The binder covered a sheet face of the ATP synthase epsilon chain, where leucine, methionine and valine side chains lay among acidic residues, together with an adjoining loop that offered backbone hydrogen bonds.

Target sequence: MAPITFHLDVVSAEKRIFSGRVETFQVTGSEGELGIFHGHTPLLSAIKPGMVRIVKQHGHEEFIYVSGGMVEVQPGTATVLADTAIRGEDLDAAKAEEAKRRAEEKIQNQHGDMDFAQAASELAKAIAQLRVIELTKKRR

The 63-residue starting minibinder met this surface with five strands: MFKLVNELRISEDKKLEVYENEKGDRILALLRKDEEGYWNIYLYYKSADGKTMLEKLRVPANR

Backbone model:
């Protein structure tokens, strides 16, 4: 039994990252994880730093890091729009580890007028990138 | 003053417009034309210091 597919576009501010038929996708919405499949009701949600997990025809997975943005779902089609979006195979593990370490230092050291919210956002983005890298290595 | 800095057609009925001002604030606009002849315009605002907002507008497509 083949799952019903629908069309997904993942675009960043600069270019299209993914365009094609998918069985499902998952994204971190502002109020929790969102799993989208054929027949999902219309939806508009902000998204947090995290990943877009895509399950294509035949169960093949793709993972894309997104820095934030929105997801819009309509019958038969969905669009993920991100400020920054990077495919898992294009992420740099060393840079992501450094970004994580730097954000952790800012939170611990609280120098001057550094906003906790800004440092926490930087940490969330770095953690999301590392998770996308890990899952991309293990994907089916 | 926000100026258009990028534009991308996603499909026949969907396009992306990206606006940016001198401070580095951005607006990402997804425009989707519906079957009733309206543009549904979804605006994702991101300030240079990380503040975000999401807004929706709906306007006639033939104007």
């Amino acid at each position: 039994m083949a799952p019903i597919t629908f069309h997904l576009d993942v675009v960043s501010a600069e270019k299209r990252i993914f365009s094609g038929r998918v069985e499902t996708f998952q994204v971190t919405g502002s109020e929790g994880e969102l799993g989208i499949f054929h027949g999902h009701t219309p939806l508009l949600s902000a998204i947090k730093p995290g990943m877009v997990r895509i399950v294509k025809q035949h169960g093949h997975e793709e993972f894309i890091y997104v820095s934030g943005g929105m997801v819009e779902v309509q019958p038969g089609t969905a669009t993920v729009l991100a400020d920054t979006a990077i495919r898992g195979e294009d992420l740099d593990a060393a840079k992501a580890e450094e970004a994580k370490r730097r954000a952790e230092e800012k939170i611990q050291n609280q120098h001057g007028d550094m906003d906790f919210a800004q440092a926490a956002s930087e940490l969330a983005k770095a953690i999301a990138q590392l998770r996308v890298i890990e899952l991309t290595k293990k994907r089916r | 003053m926000f100026k258009l800095v990028n534009e991308l057609r996603i499909s026949e009925d969907k396009k992306l417009e990206v606006y940016e001002n001198e401070k580095g604030d951005r607006i990402l606009a997804l425009l989707r034309k519906d079957e009733e002849g309206y543009w549904n315009i979804y605006l994702y605002y991101k300030s240079a210091d990380g503040k975000t907002m999401l807004e929706k507008l709906r306007v006639p497509a033939n104007r």

All structures and effects described here came from computation rather than experiment. Each trial made replacements in the baseline, the best design up to that point.

Trial 1 made I10→L + L16→F. Next to the baseline, this variant was predicted to bind worse. L10 kept target V11 and a backbone hydrogen bond to target R16 but lost target D9. F16 added contacts with target V11 and S12, yet binder L28 and L30 each lost some packing, so the ring may have crowded its neighbours.

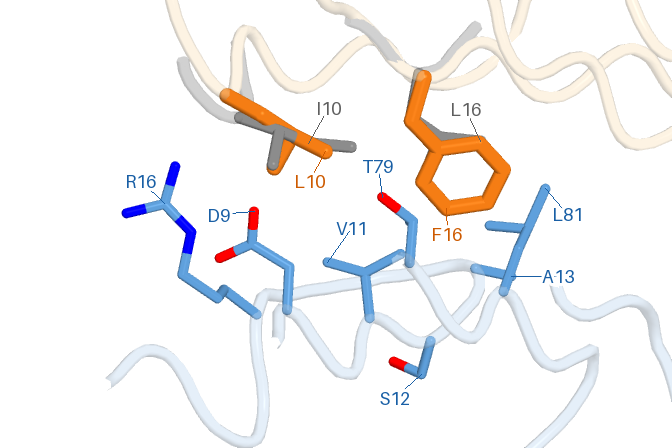
I10→L + L16→F near target D9, V11, A13 and L81, with old side chains gray, new ones orange and target residues blue. Throughout, dashed lines are the polar contacts of just the one model drawn; the text follows the consensus of the predictions, so the two can differ.

Trial 2, R9→H + L54→Y, was expected to associate less readily than the baseline. In the binder's first strand, H9 lost the backbone hydrogen bond to target R16. In the fifth, Y54 kept target L44, S45 and A46 but no longer reached M70. Either loss could have been responsible.

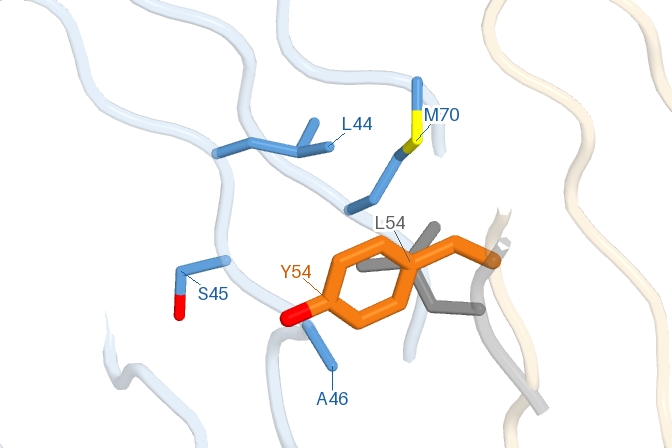
L54→Y beside target L44, S45, A46 and M70.

With L30→G in trial 3, the binder was modelled to bind more avidly, and this became the baseline. The third-strand leucine had rested against target M70 and T79, whereas glycine made almost no contact. However, binder Y44 gained target G68 and a hydrogen bond to the target G69 backbone. Removing bulk perhaps let the sheet settle more comfortably.

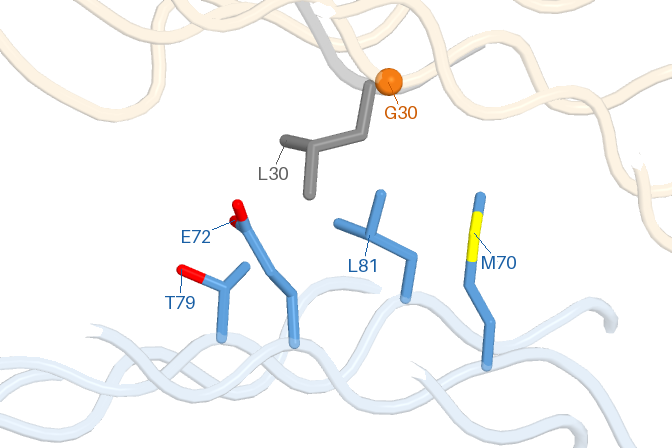
L30→G facing target M70, E72, T79 and L81.

Trial 4, G30→L + L54→R, looked like a large step backward in predicted binding. No reliable bound arrangement emerged. Since L30 simply restored the starting residue, the result pointed to R54, whose charge presumably suited the largely nonpolar patch around target L44 and M70 poorly.

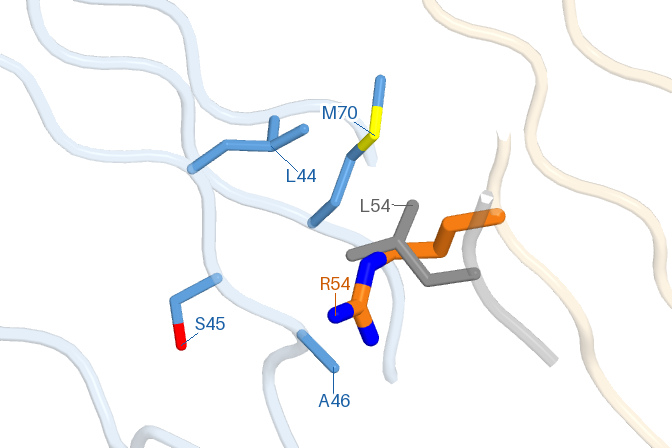
L54→R with target L44, S45, A46 and M70.

In trial 5, with L8→K + I10→S, predicted binding suffered greatly. Binder L8 had lain against target K15, and I10 against target D9 and V11. The binder now sat differently, with K8 on target L44 and S10 just brushing target A46. Losing both hydrophobic side chains probably unseated the first strand.

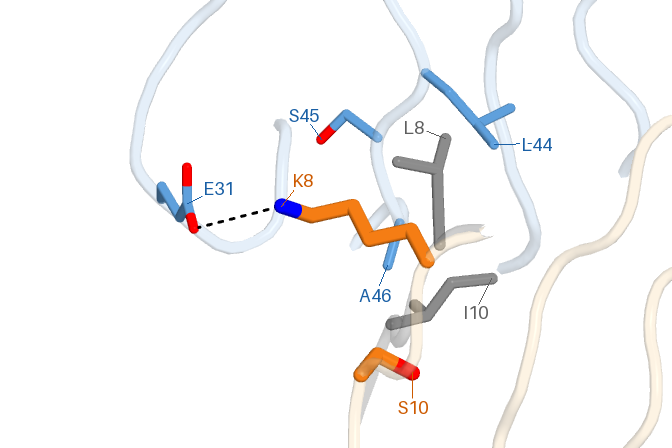
L8→K + I10→S near target L44, S45 and A46, with the old binder laid onto the new pose.

The computed affinity of trial 6, L16→A + G30→L, came out ahead, and both replacements entered the baseline. A16, in the binder's second strand, still touched target L81, while the restored L30 met target M70, E72 and T79. This design differed from the start only by L16→A. Leucine at 30 therefore seemed useful once position 16 was small, as though two leucines on neighbouring strands had competed for room.

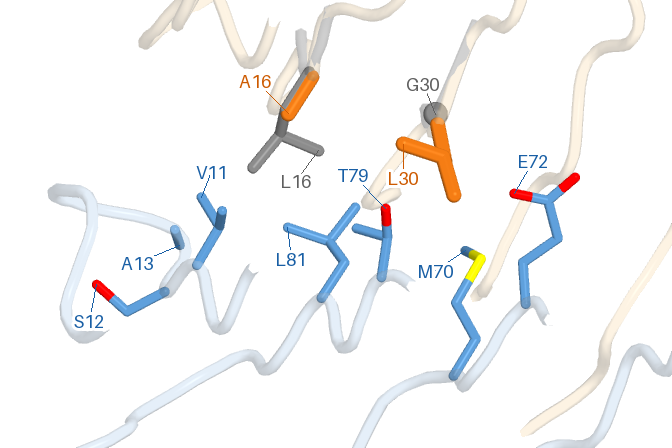
L16→A + G30→L opposite target M70, E72, T79 and L81.

Trial 7 made N6→Y + Y42→W and was predicted to bind far worse than the baseline. Y6 still hydrogen-bonded to the target loop, though at E14 and K15 instead of A13 and E14. W42, in the fourth strand, kept target L44 and M70 but lost both packing and a hydrogen bond with E72. The missing tyrosine hydroxyl was a plausible cause, although it was not tested alone.

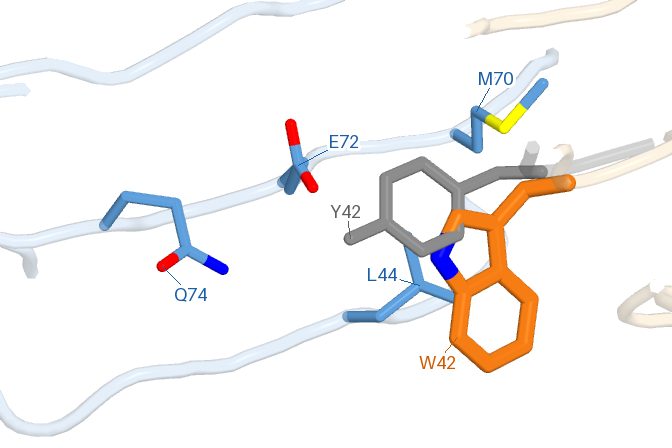
Y42→W among target L44, M70, E72 and Q74.

Trial 8, L8→Y + K14→H, was expected to associate much less readily. Y8 added hydrogen bonds to the target loop backbone, but binder I10 lost its packing against target D9 and V11. H14 traded the lysine's hydrogen bonds with target T77 and T79 for one with E72. The new polar contacts apparently did not repay those losses.

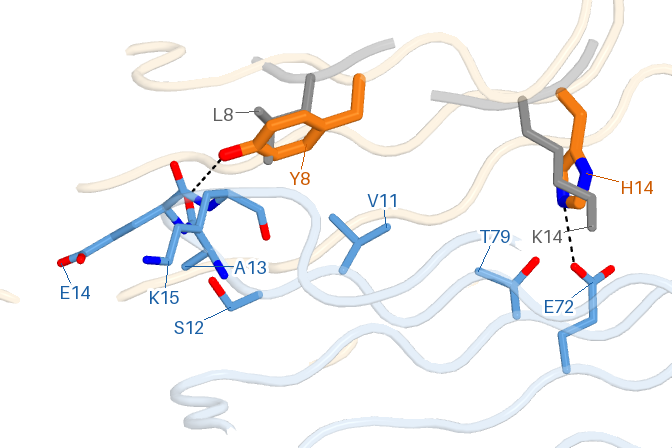
L8→Y + K14→H near target V11, A13, E14, K15, E72 and T79.

With L8→Y + Y44→T in trial 9, the binder was modelled to bind far less avidly. Y8 gained a hydrogen bond to the target K15 backbone, while binder N6 lost its bond to target E14. Fourth-strand position 44 shifted from target G68 and G69 to G69 and M70. Threonine may have covered the flat glycine patch less well than a ring, but Y8 could equally have been at fault.

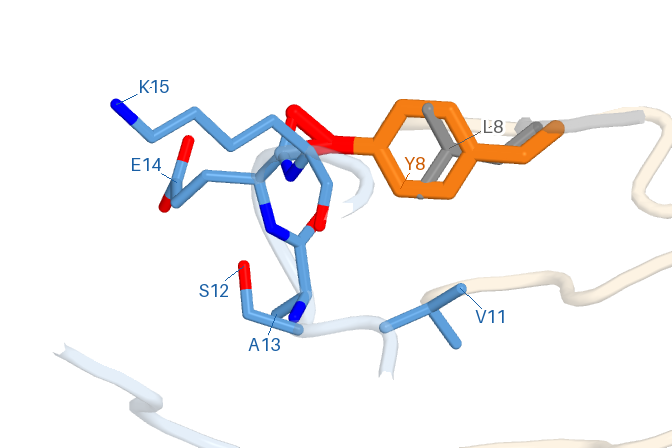
L8→Y alongside target V11 through K15.

Trial 10, L8→D + I10→W, looked like a major setback in the predictions. The first strand left target D9, V11 and the loop, and the repositioned binder placed D8 on target L44 and W10 on target S45, A46 and M70. An acid near target E14 and a bulky ring at position 10 may both have disfavoured the original fit.

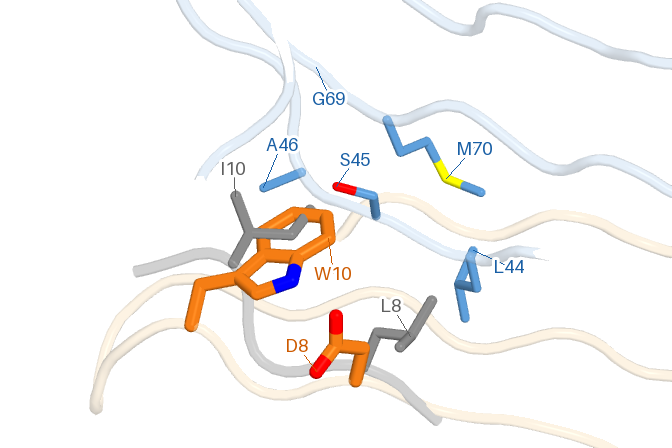
L8→D + I10→W near target L44, S45, A46 and M70, with the old binder laid onto the new pose.

In trial 11, with A16→L + L54→P, computed binding suffered badly, and the binder could not be placed with confidence. L16 restored the starting residue, leaving proline as the likely cause of the lost placement. It lacks a backbone NH and tends to distort strands.

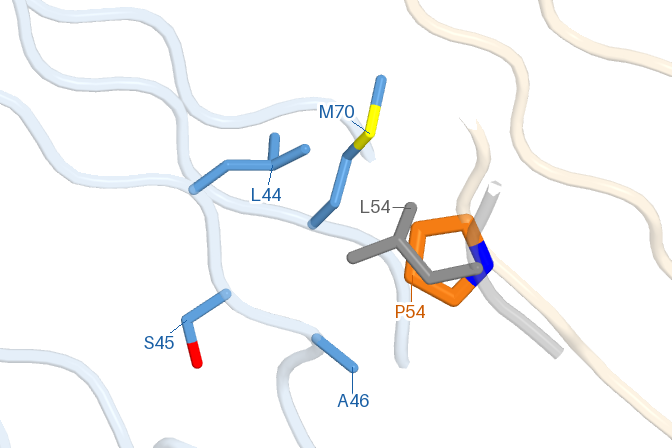
L54→P with target L44, S45, A46 and M70.

The predicted affinity of trial 12, N6→R + L54→M, came out about even, so the baseline stayed. Flexible, nonpolar M54 preserved the leucine's contacts with target L44, S45, A46 and M70. R6 kept the hydrogen bond to the target A13 backbone and lay against E14 instead of bonding to it.

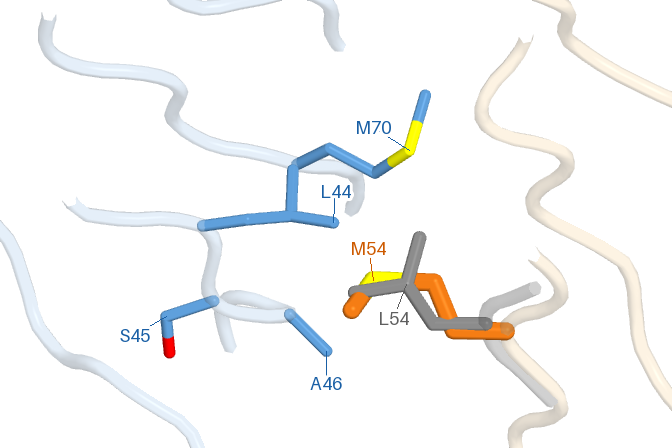
L54→M beside target L44, S45, A46 and M70.

Trial 13 made N6→S + A29→G, was predicted to bind about as well as the baseline, and was not kept. S6 held the hydrogen bond to target A13 but not to E14, suggesting that the latter was dispensable. Binder position 29 only grazed target L81, before and after.

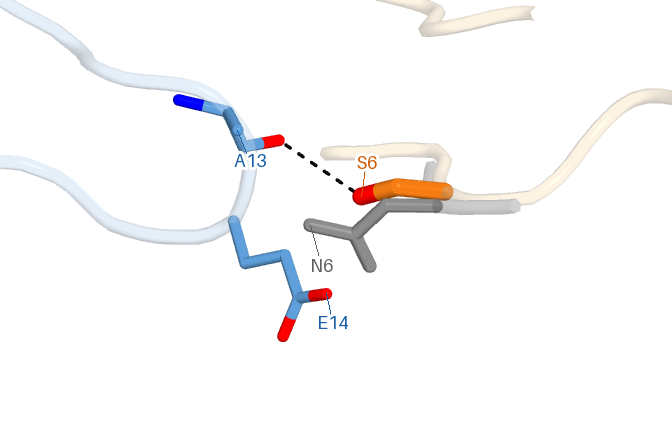
N6→S next to target A13 and E14.

Trial 14, A16→M + L54→N, was expected to associate less readily. M16 added contacts with target V11 and A13, but polar N54 gave up the leucine's packing and merely skimmed target A46 and G69. That loss, perhaps with renewed crowding at position 16, seemed to outweigh the gain.

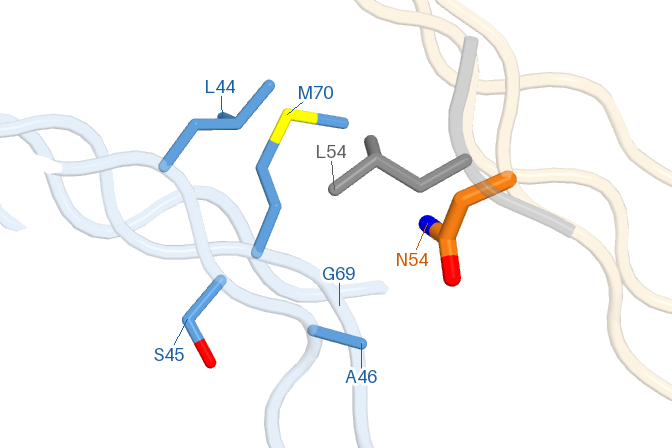
L54→N facing target L44, A46, G69 and M70.

With M1→G + L8→I in trial 15, the binder was modelled to bind more avidly, and both replacements were carried forward. Position 1 had no lasting target contact in either form. I8 kept target E14 and K15 and added V11 and A13. The compact, strand-favouring isoleucine was the likelier contributor, although no variant separated the two.

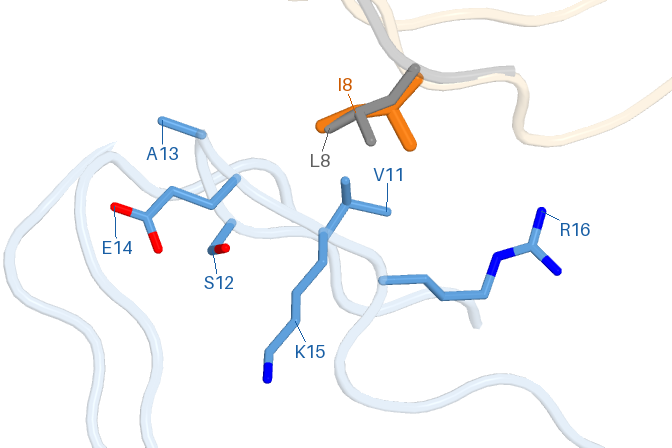
L8→I alongside target V11 through R16.

Trial 16, N6→R + Y42→E, looked like a large step backward in predicted binding, with no dependable model of the complex. R6 had been tolerated in trial 12, so suspicion fell on E42. It removed the ring that had covered target L44 and M70 and would have put a negative charge beside target E72.

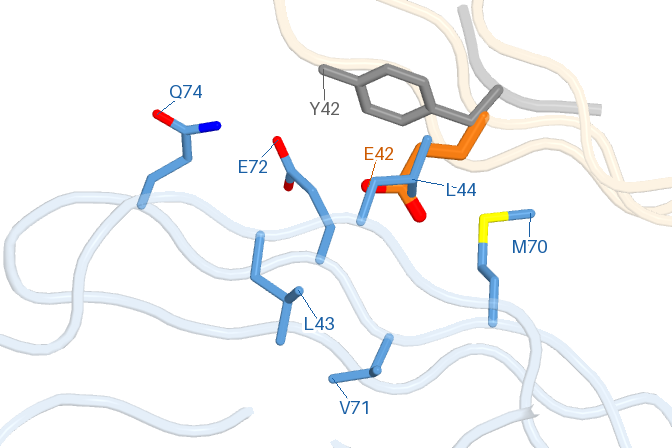
Y42→E near target L44, M70 and E72, with the variant laid onto the earlier design's pose.

The best design overall came from trial 15 and differed from the start by M1→G + L8→I + L16→A. It was predicted to bind far better than the start, with a confidently modelled interface.

Final sequence: GFKLVNEIRISEDKKAEVYENEKGDRILALLRKDEEGYWNIYLYYKSADGKTMLEKLRVPANR

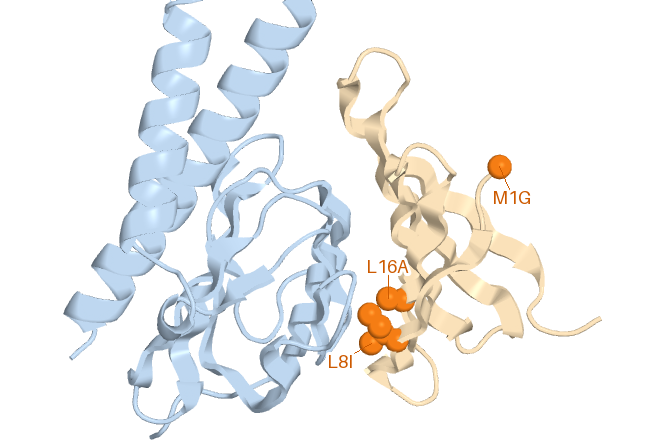
The whole final complex, with the target pale blue, the binder pale orange and side chains that differ from the start as orange spheres.

The predictions favoured compact hydrophobic residues at binder positions 8 and 10, ideally isoleucine against target V11, with backbone hydrogen bonds from positions 9 and 10 to target R16. In the centre they favoured a small A16 over target L81, paired with L30 over target M70 and T79. Tyrosine suited position 42, where it covered target L44 and M70 and bonded to E72, and position 54 called for leucine or methionine. Position 6 tolerated asparagine, serine or arginine. The best design also retained Y44 on target G68 and G69, K14 bonded to target T79, and salt bridges from R26 and R32 to target D83 and E72, though neither arginine was varied.

The choices to avoid, inferred mostly from paired replacements, were bulk at both 16 and 30, charged residues or tyrosine at 8, serine or tryptophan at 10, tryptophan or glutamate at 42, and arginine, proline, asparagine or tyrosine at 54.